Target: 6705_t:CDS:1, from Diversispora.

Target sequence: MNNLITNINRTSIFPPSLSIEEAINLLNSNRSLQNCHGQMLCKILVAKECRRLGENNKMKIASAASYLWKESTSQEKSDYIDLSIRSFYS

Starting nanobody, numbered sequentially along the chain: QVQLVESGGGLVQAGGSLRLSCAASGFTDPILGSAWYRQAPGKEREWVAAISSSRGYTKYADSVKGRFTISRDNAKNTVYLQMNSLKPEDTAVYYCYVYSDGNYWGQGTQVTVSA

Every structure and binding outcome here is a computed prediction, and none has been measured.

## Step 1

Problem: In the binder's CDR2, Y57 packs against target D82 and R86, and K59 against target I85 and F88. What does Y57W+K59L do?

Solution: Predicted affinity decreases sharply, and the starting design remains the running best. No reliable binding arrangement emerges. The bulkier ring or the loss of lysine's long, charged side chain could be responsible.

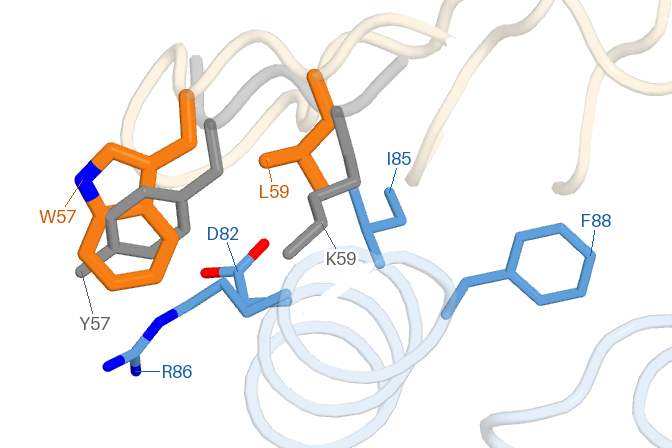
Y57W+K59L near target D82, I85, R86 and F88, with old side chains gray, new ones orange and target residues blue. Each close-up shows one of several predicted models, with close polar atoms joined by dashes; the description keeps to bonds found in a majority of the models.

## Step 2

Problem: Binder L32, in CDR1, rests on target K77 and I81, while binder S52, in CDR2, hydrogen-bonds to target D82. How does L32K+S52T fare?

Solution: It ranks far lower, with no dependable placement on the target. Lysine may be repelled by target K77, and threonine's extra methyl may crowd the hydrogen bond.

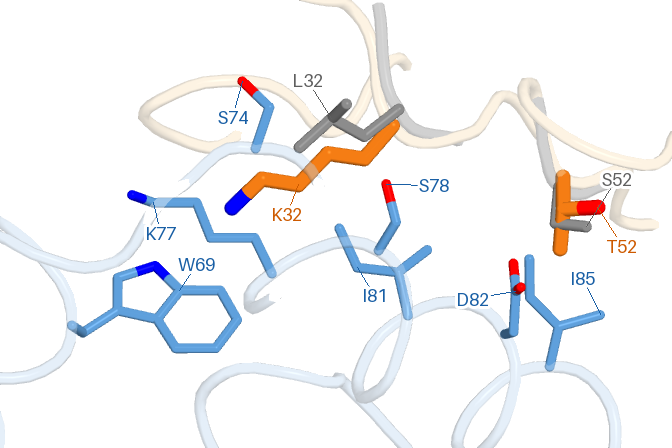
L32K+S52T overlaid on the earlier pose, near target K77, I81 and D82.

## Step 3

Problem: Binder L32 covers target K77 and I81, and binder Y57 lies against target D82 and R86. What follows from L32A+Y57E?

Solution: Predicted binding is greatly reduced, and the complex becomes uncertain. Alanine probably gives up hydrophobic packing, while glutamate could face repulsion from target D82 despite the nearby positive R86.

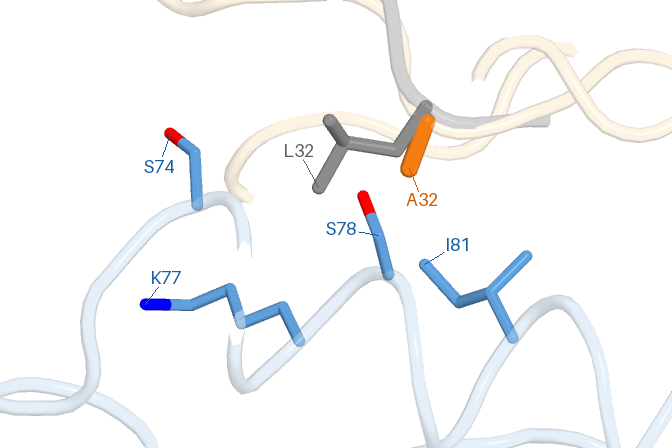
L32A overlaid on the earlier pose, near target K77 and I81.

## Step 4

Problem: Binder Y99, in CDR3, hydrogen-bonds to target W69 and packs against it and I81. Binder Y57 meets target D82 and R86. What is the effect of Y57D+Y99E?

Solution: The pair ranks lower. Binder D57 only grazes target I85 and R86. Binder E99 contacts target H37 and I81 and hydrogen-bonds to the backbone of G38 and Q39. Elsewhere, binder R55 comes close to the like-charged target R86. The new bonds apparently cannot offset this and the lost packing.

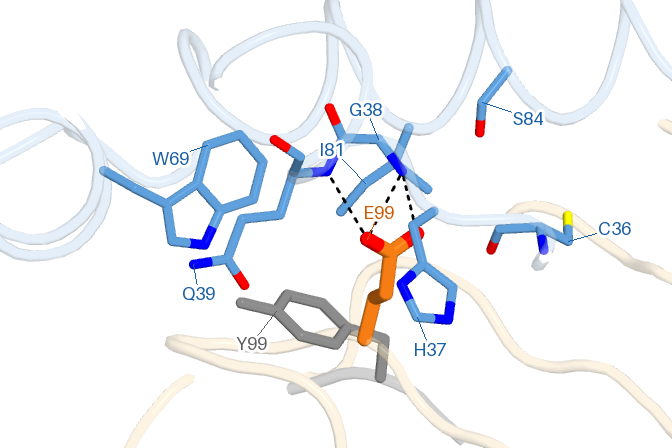
Y99E among target H37, G38, Q39, W69 and I81.

## Step 5

Problem: Y57F removes only the hydroxyl from the binder ring that touches target D82 and R86. Does it matter?

Solution: Predicted affinity decreases. Binder F57 keeps its contact with target R86 but loses D82, suggesting that a ring here fits less well without its polar tip.

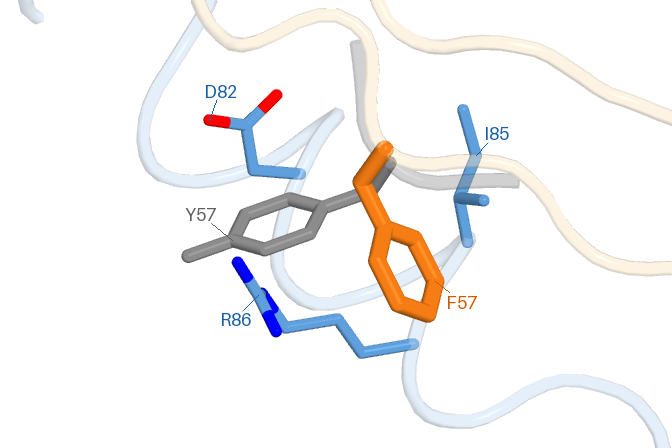
Y57F beside target D82, I85 and R86.

## Step 6

Problem: Binder S52 hydrogen-bonds to target D82, as binder Y99 does to target W69. What happens with S52K+Y99W?

Solution: The variant ranks much lower and has no trustworthy docked structure. Lysine could in principle pair with aspartate, but may be too long for this spot. Tryptophan also adds bulk and lacks tyrosine's hydroxyl.

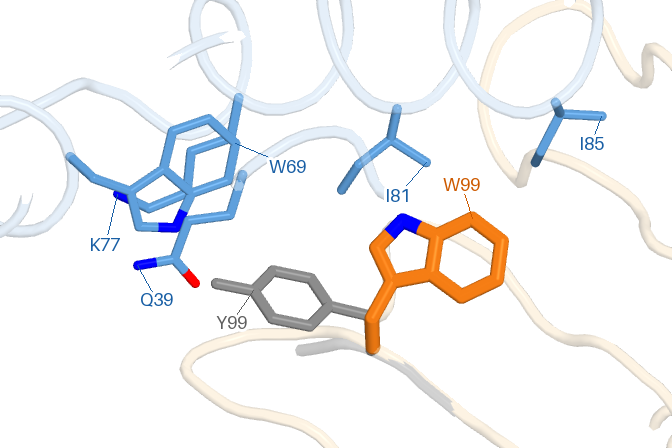
Y99W overlaid on the earlier pose, near target W69 and I81.

## Step 7

Problem: Binder S54, in CDR2, only brushes target Q75, S78 and D82. What does S54T change?

Solution: Predicted binding is reduced. Binder T54 gains a hydrogen bond to target S78, so the contacts do not explain the loss.

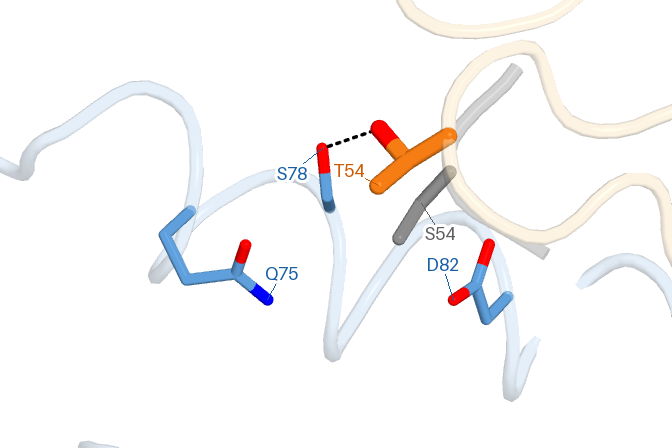
S54T near target Q75, S78 and D82.

## Step 8

Problem: In the binder's CDR3, Y97 makes no consistent target contact, whereas Y99 engages target W69 and I81. How does Y97R+Y99S compare?

Solution: Predicted affinity decreases steeply, leaving the binding geometry unresolved. Serine retains a hydroxyl but probably cannot reach as far or pack as the ring does. The added arginine may also contribute.

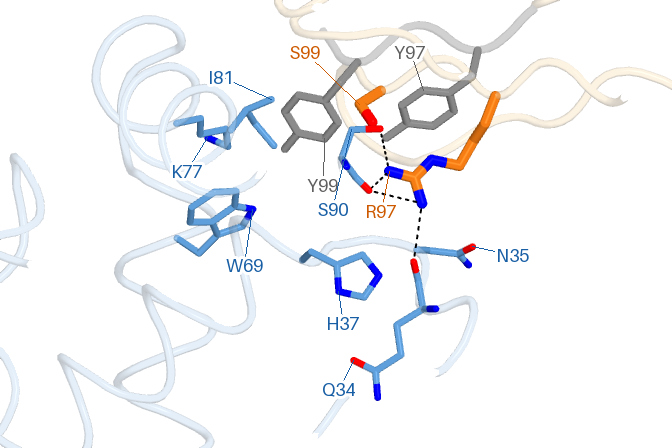
Y97R+Y99S near target Q34, H37, W69 and I81.

## Step 9

Problem: Binder A50, in CDR2, sits against target I85 and F88, and binder Y99 hydrogen-bonds to target W69. Where does A50L+Y99F rank?

Solution: It ranks far lower, and no convincing complex is predicted. Leucine may overfill the space that alanine occupies, and phenylalanine cannot make tyrosine's hydrogen bond.

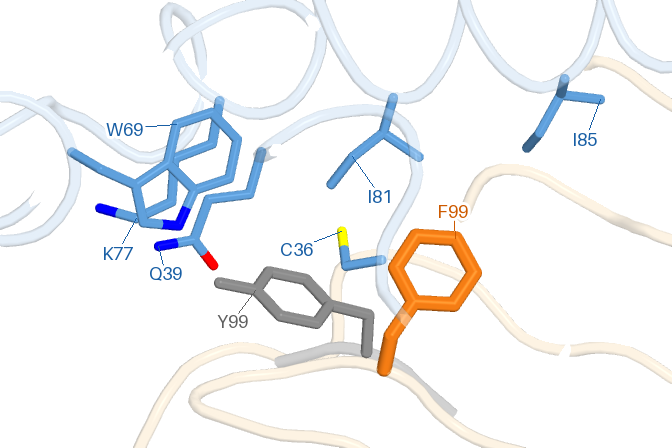
Y99F near target W69, I81 and I85.

## Step 10

Problem: In the binder's CDR2, S54 lightly touches target Q75, S78 and D82, and R55 just reaches D82. What comes of S54V+R55P?

Solution: Predicted binding is strongly reduced, with no settled orientation. Such light contacts explain little, but valine's branching or proline's rigid backbone may distort the loop, and a positive charge near target D82 disappears.

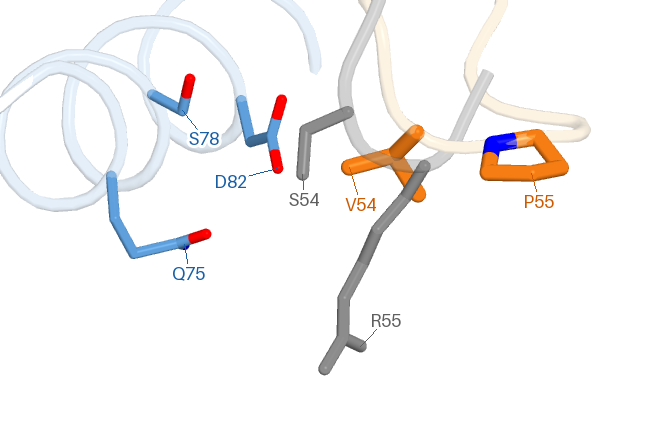
S54V+R55P overlaid on the earlier pose, near target Q75, S78 and D82.

## Step 11

Problem: Binder K59 lies along target I85 and F88, and binder Y99 meets target W69 and I81. What does K59M+Y99L bring?

Solution: There is a large decrease in predicted affinity, and the placement is unreliable. Both new side chains can pack but lack the original polar ends, which may matter even beside hydrophobic target residues.

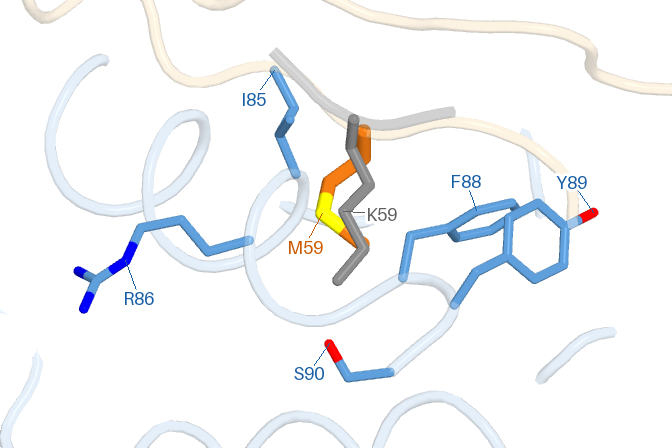
K59M beside target I85, R86 and F88.

## Step 12

Problem: Binder S52 and Y99 hydrogen-bond to target D82 and W69, respectively. How does the design respond to S52R+Y99F?

Solution: It ranks much lower, without a credible bound arrangement. Arginine may be too large for the serine site, although the missing hydroxyl at binder position 99 could equally be the cause.

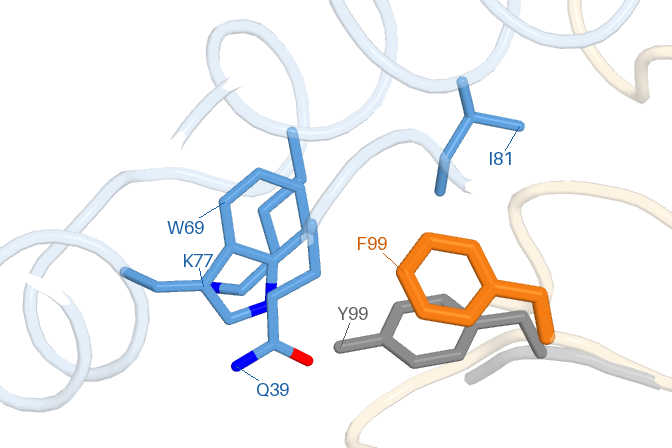
Y99F overlaid on the earlier pose, near target W69 and I81.

## Step 13

Problem: Binder L32 contacts target K77 and I81, and binder I51, in CDR2, grazes target I85. What does the chemically conservative L32I+I51V do?

Solution: Predicted binding is greatly reduced. Binder I32 keeps both contacts and adds target S78, while binder V51 still grazes I85. The contacts offer no explanation for so large a drop.

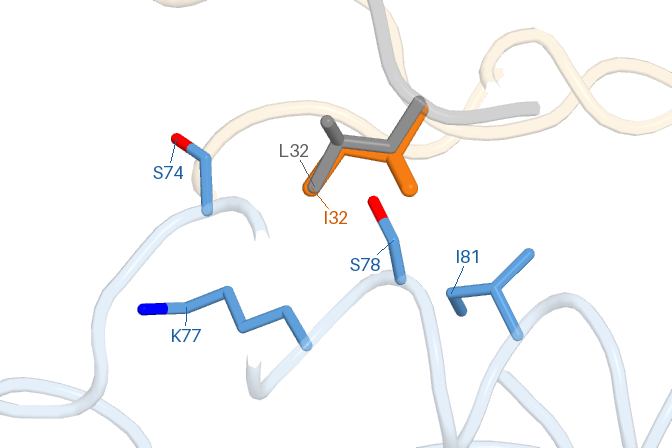
L32I against target S74, K77, S78 and I81.

## Step 14

Problem: Binder L32 and Y99 both touch target I81, with L32 also on target K77 and Y99 on target W69. What results from L32E+Y99D?

Solution: Predicted affinity decreases. The binder shifts, its E32 retaining only target I81 and its D99 hydrogen-bonding to the backbone of target C36 and H37. Binder A50 trades target I85 and F88 for Y89, and binder W47 leaves F88. The lost hydrophobic packing probably outweighs the new contacts.

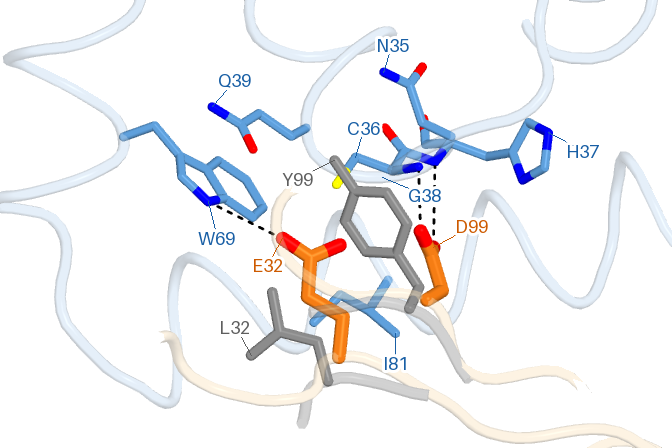
L32E+Y99D near target C36, H37, W69 and I81, with the old binder overlaid on the new pose.

## Step 15

Problem: Binder Y57 touches target D82 and R86, and binder K59 touches target I85 and F88. How does Y57F+K59L perform?

Solution: It ranks far lower and yields no reliable complex. Y57F alone costs less, which suggests that K59L adds to the damage, perhaps by removing lysine's reach and amino group.

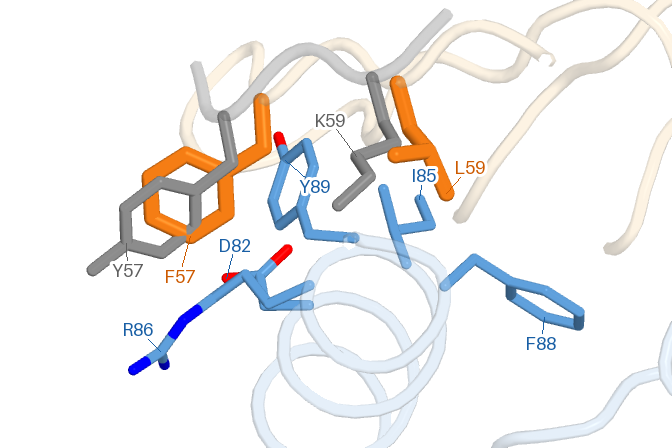
Y57F+K59L near target D82, I85, R86 and F88.

## Step 16

Problem: Binder S52 packs against and hydrogen-bonds to target D82. What does S52E do on its own?

Solution: Predicted affinity decreases sharply, and the docking is uncertain. Glutamate likely replaces a compact hydrogen-bond donor with a longer side chain that repels target D82.

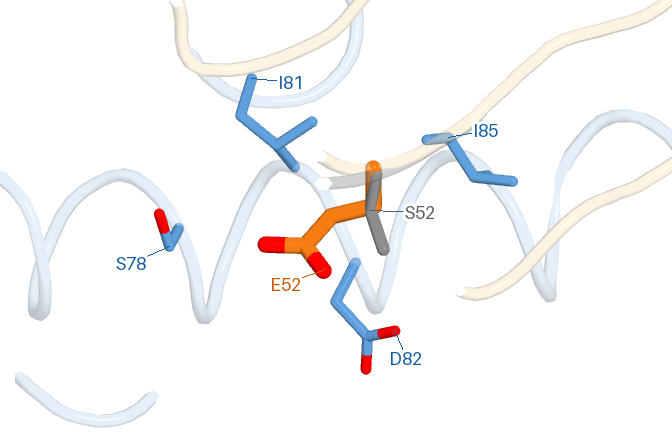
S52E near target S78, I81, D82 and I85.

## Step 17

Problem: Neither binder T58, in CDR2, nor binder N103, in CDR3, consistently touches the target. What is the effect of T58I+N103E?

Solution: Predicted binding is improved, and this becomes the running best. Binder E103 packs against and hydrogen-bonds to target H37, while binder I58 brushes target I85. Binder Y37 and W47 now engage target Q34, and binder Y97 reaches target C36, though binder K59 stops packing against target F88. The wider hold on the target loop around H37 plausibly helps, but neither substitution is tested alone.

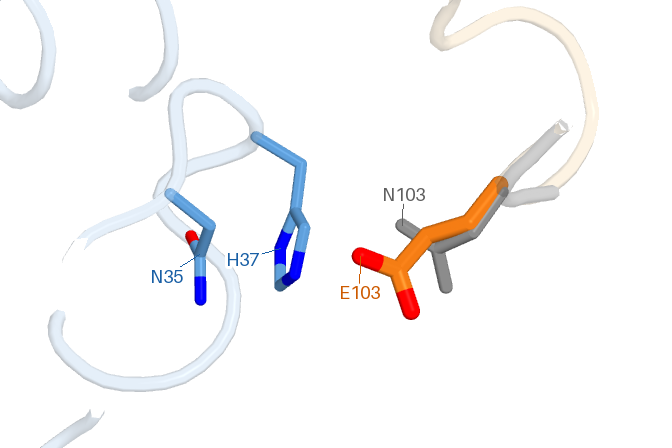
N103E beside target N35 and H37.

## Step 18

Problem: With T58I+N103E in place, binder L32 touches target S74, K77 and I81. Binder K59 rests on target I85 and hydrogen-bonds to the backbone of F88. What does adding L32V+K59R do?

Solution: The variant ranks far lower, so the running best stands. Binder V32 loses target K77, while binder R59 hydrogen-bonds to the backbone of target I85, R86 and F88. Binder Y37 and W47 let go of target Q34, and W47 loses its bond to the target Y89 backbone. These losses may outweigh arginine's extra bonds.

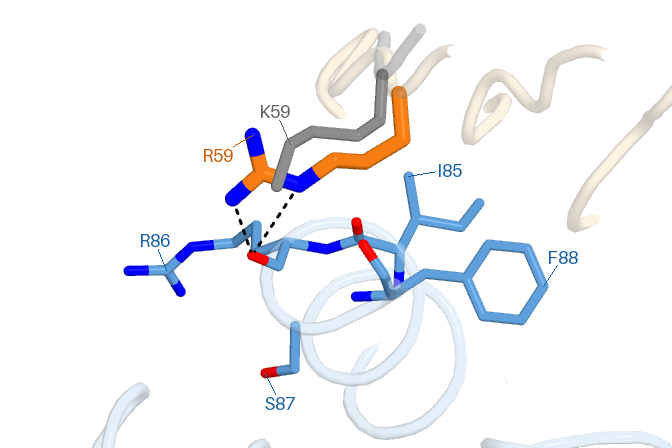
K59R beside target I85, R86 and F88.

## Step 19

Problem: In the running best, which carries T58I+N103E, binder Y57 still packs against target D82 and R86. How does Y57V fare?

Solution: Predicted affinity increases, and the substitution is kept. Binder V57 holds both contacts and adds target I85, while binder R55 now packs against target D82. A compact, branched side chain may fit this helix more closely than a ring, making tyrosine's hydroxyl dispensable, at least in this background.

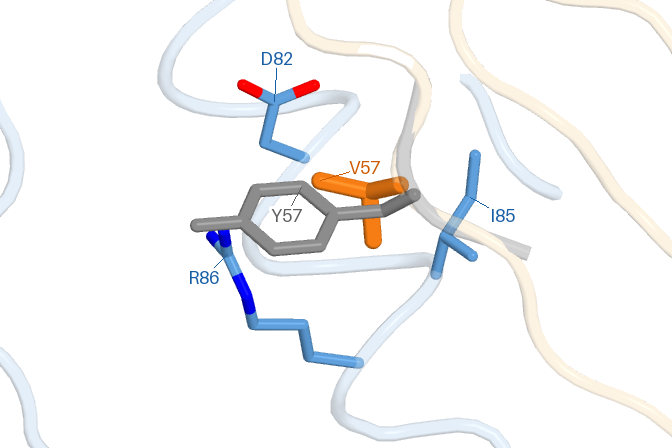
Y57V against target D82, I85 and R86.

## What the predictions favor

The best design overall is Y57V+T58I+N103E, which ranks far higher than the start and has a confidently predicted interface.

Final sequence: QVQLVESGGGLVQAGGSLRLSCAASGFTDPILGSAWYRQAPGKEREWVAAISSSRGVIKYADSVKGRFTISRDNAKNTVYLQMNSLKPEDTAVYYCYVYSDGEYWGQGTQVTVSA

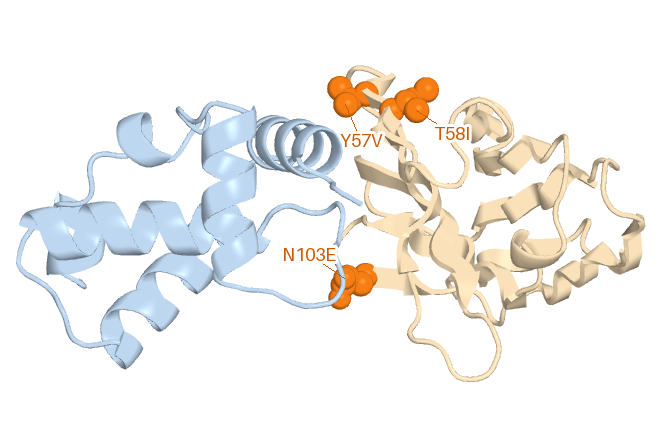
The whole final complex, with the target pale blue, the binder pale orange and the side chains of Y57V+T58I+N103E as orange spheres.

Along the target helix bearing I81, D82 and I85, the predictions favor close packing by modestly sized side chains. Binder L32 covers target S74, K77 and I81, binder A50 meets target I85 and F88, and binder V57 spans target D82, I85 and R86. Target D82 takes a hydrogen bond from the small binder S52, and both D82 and D79 form salt bridges with binder R55. Binder K59 combines packing on target I85 with bonds to the backbone of R86 and F88.

Beyond that helix, the favored design keeps tyrosine's ring and hydroxyl at binder 99 for target W69, and has glutamate at binder 103 for target H37. The aromatic binder residues Y37, W47, Y97 and W105 line the target loop from L33 to C36. Binder W47 and D62 also hold the target's tail, from F88 to S90.

The predictions argue against glutamate at binder 52, threonine at 54 and phenylalanine at 57, each tested alone. Every variant altering binder 32, 59 or 99 also ranks lower, as do those with a long basic residue at 52, but these all carry a second substitution, so individual blame is uncertain. An added hydrogen bond is not enough to raise predicted affinity, especially when existing packing is lost.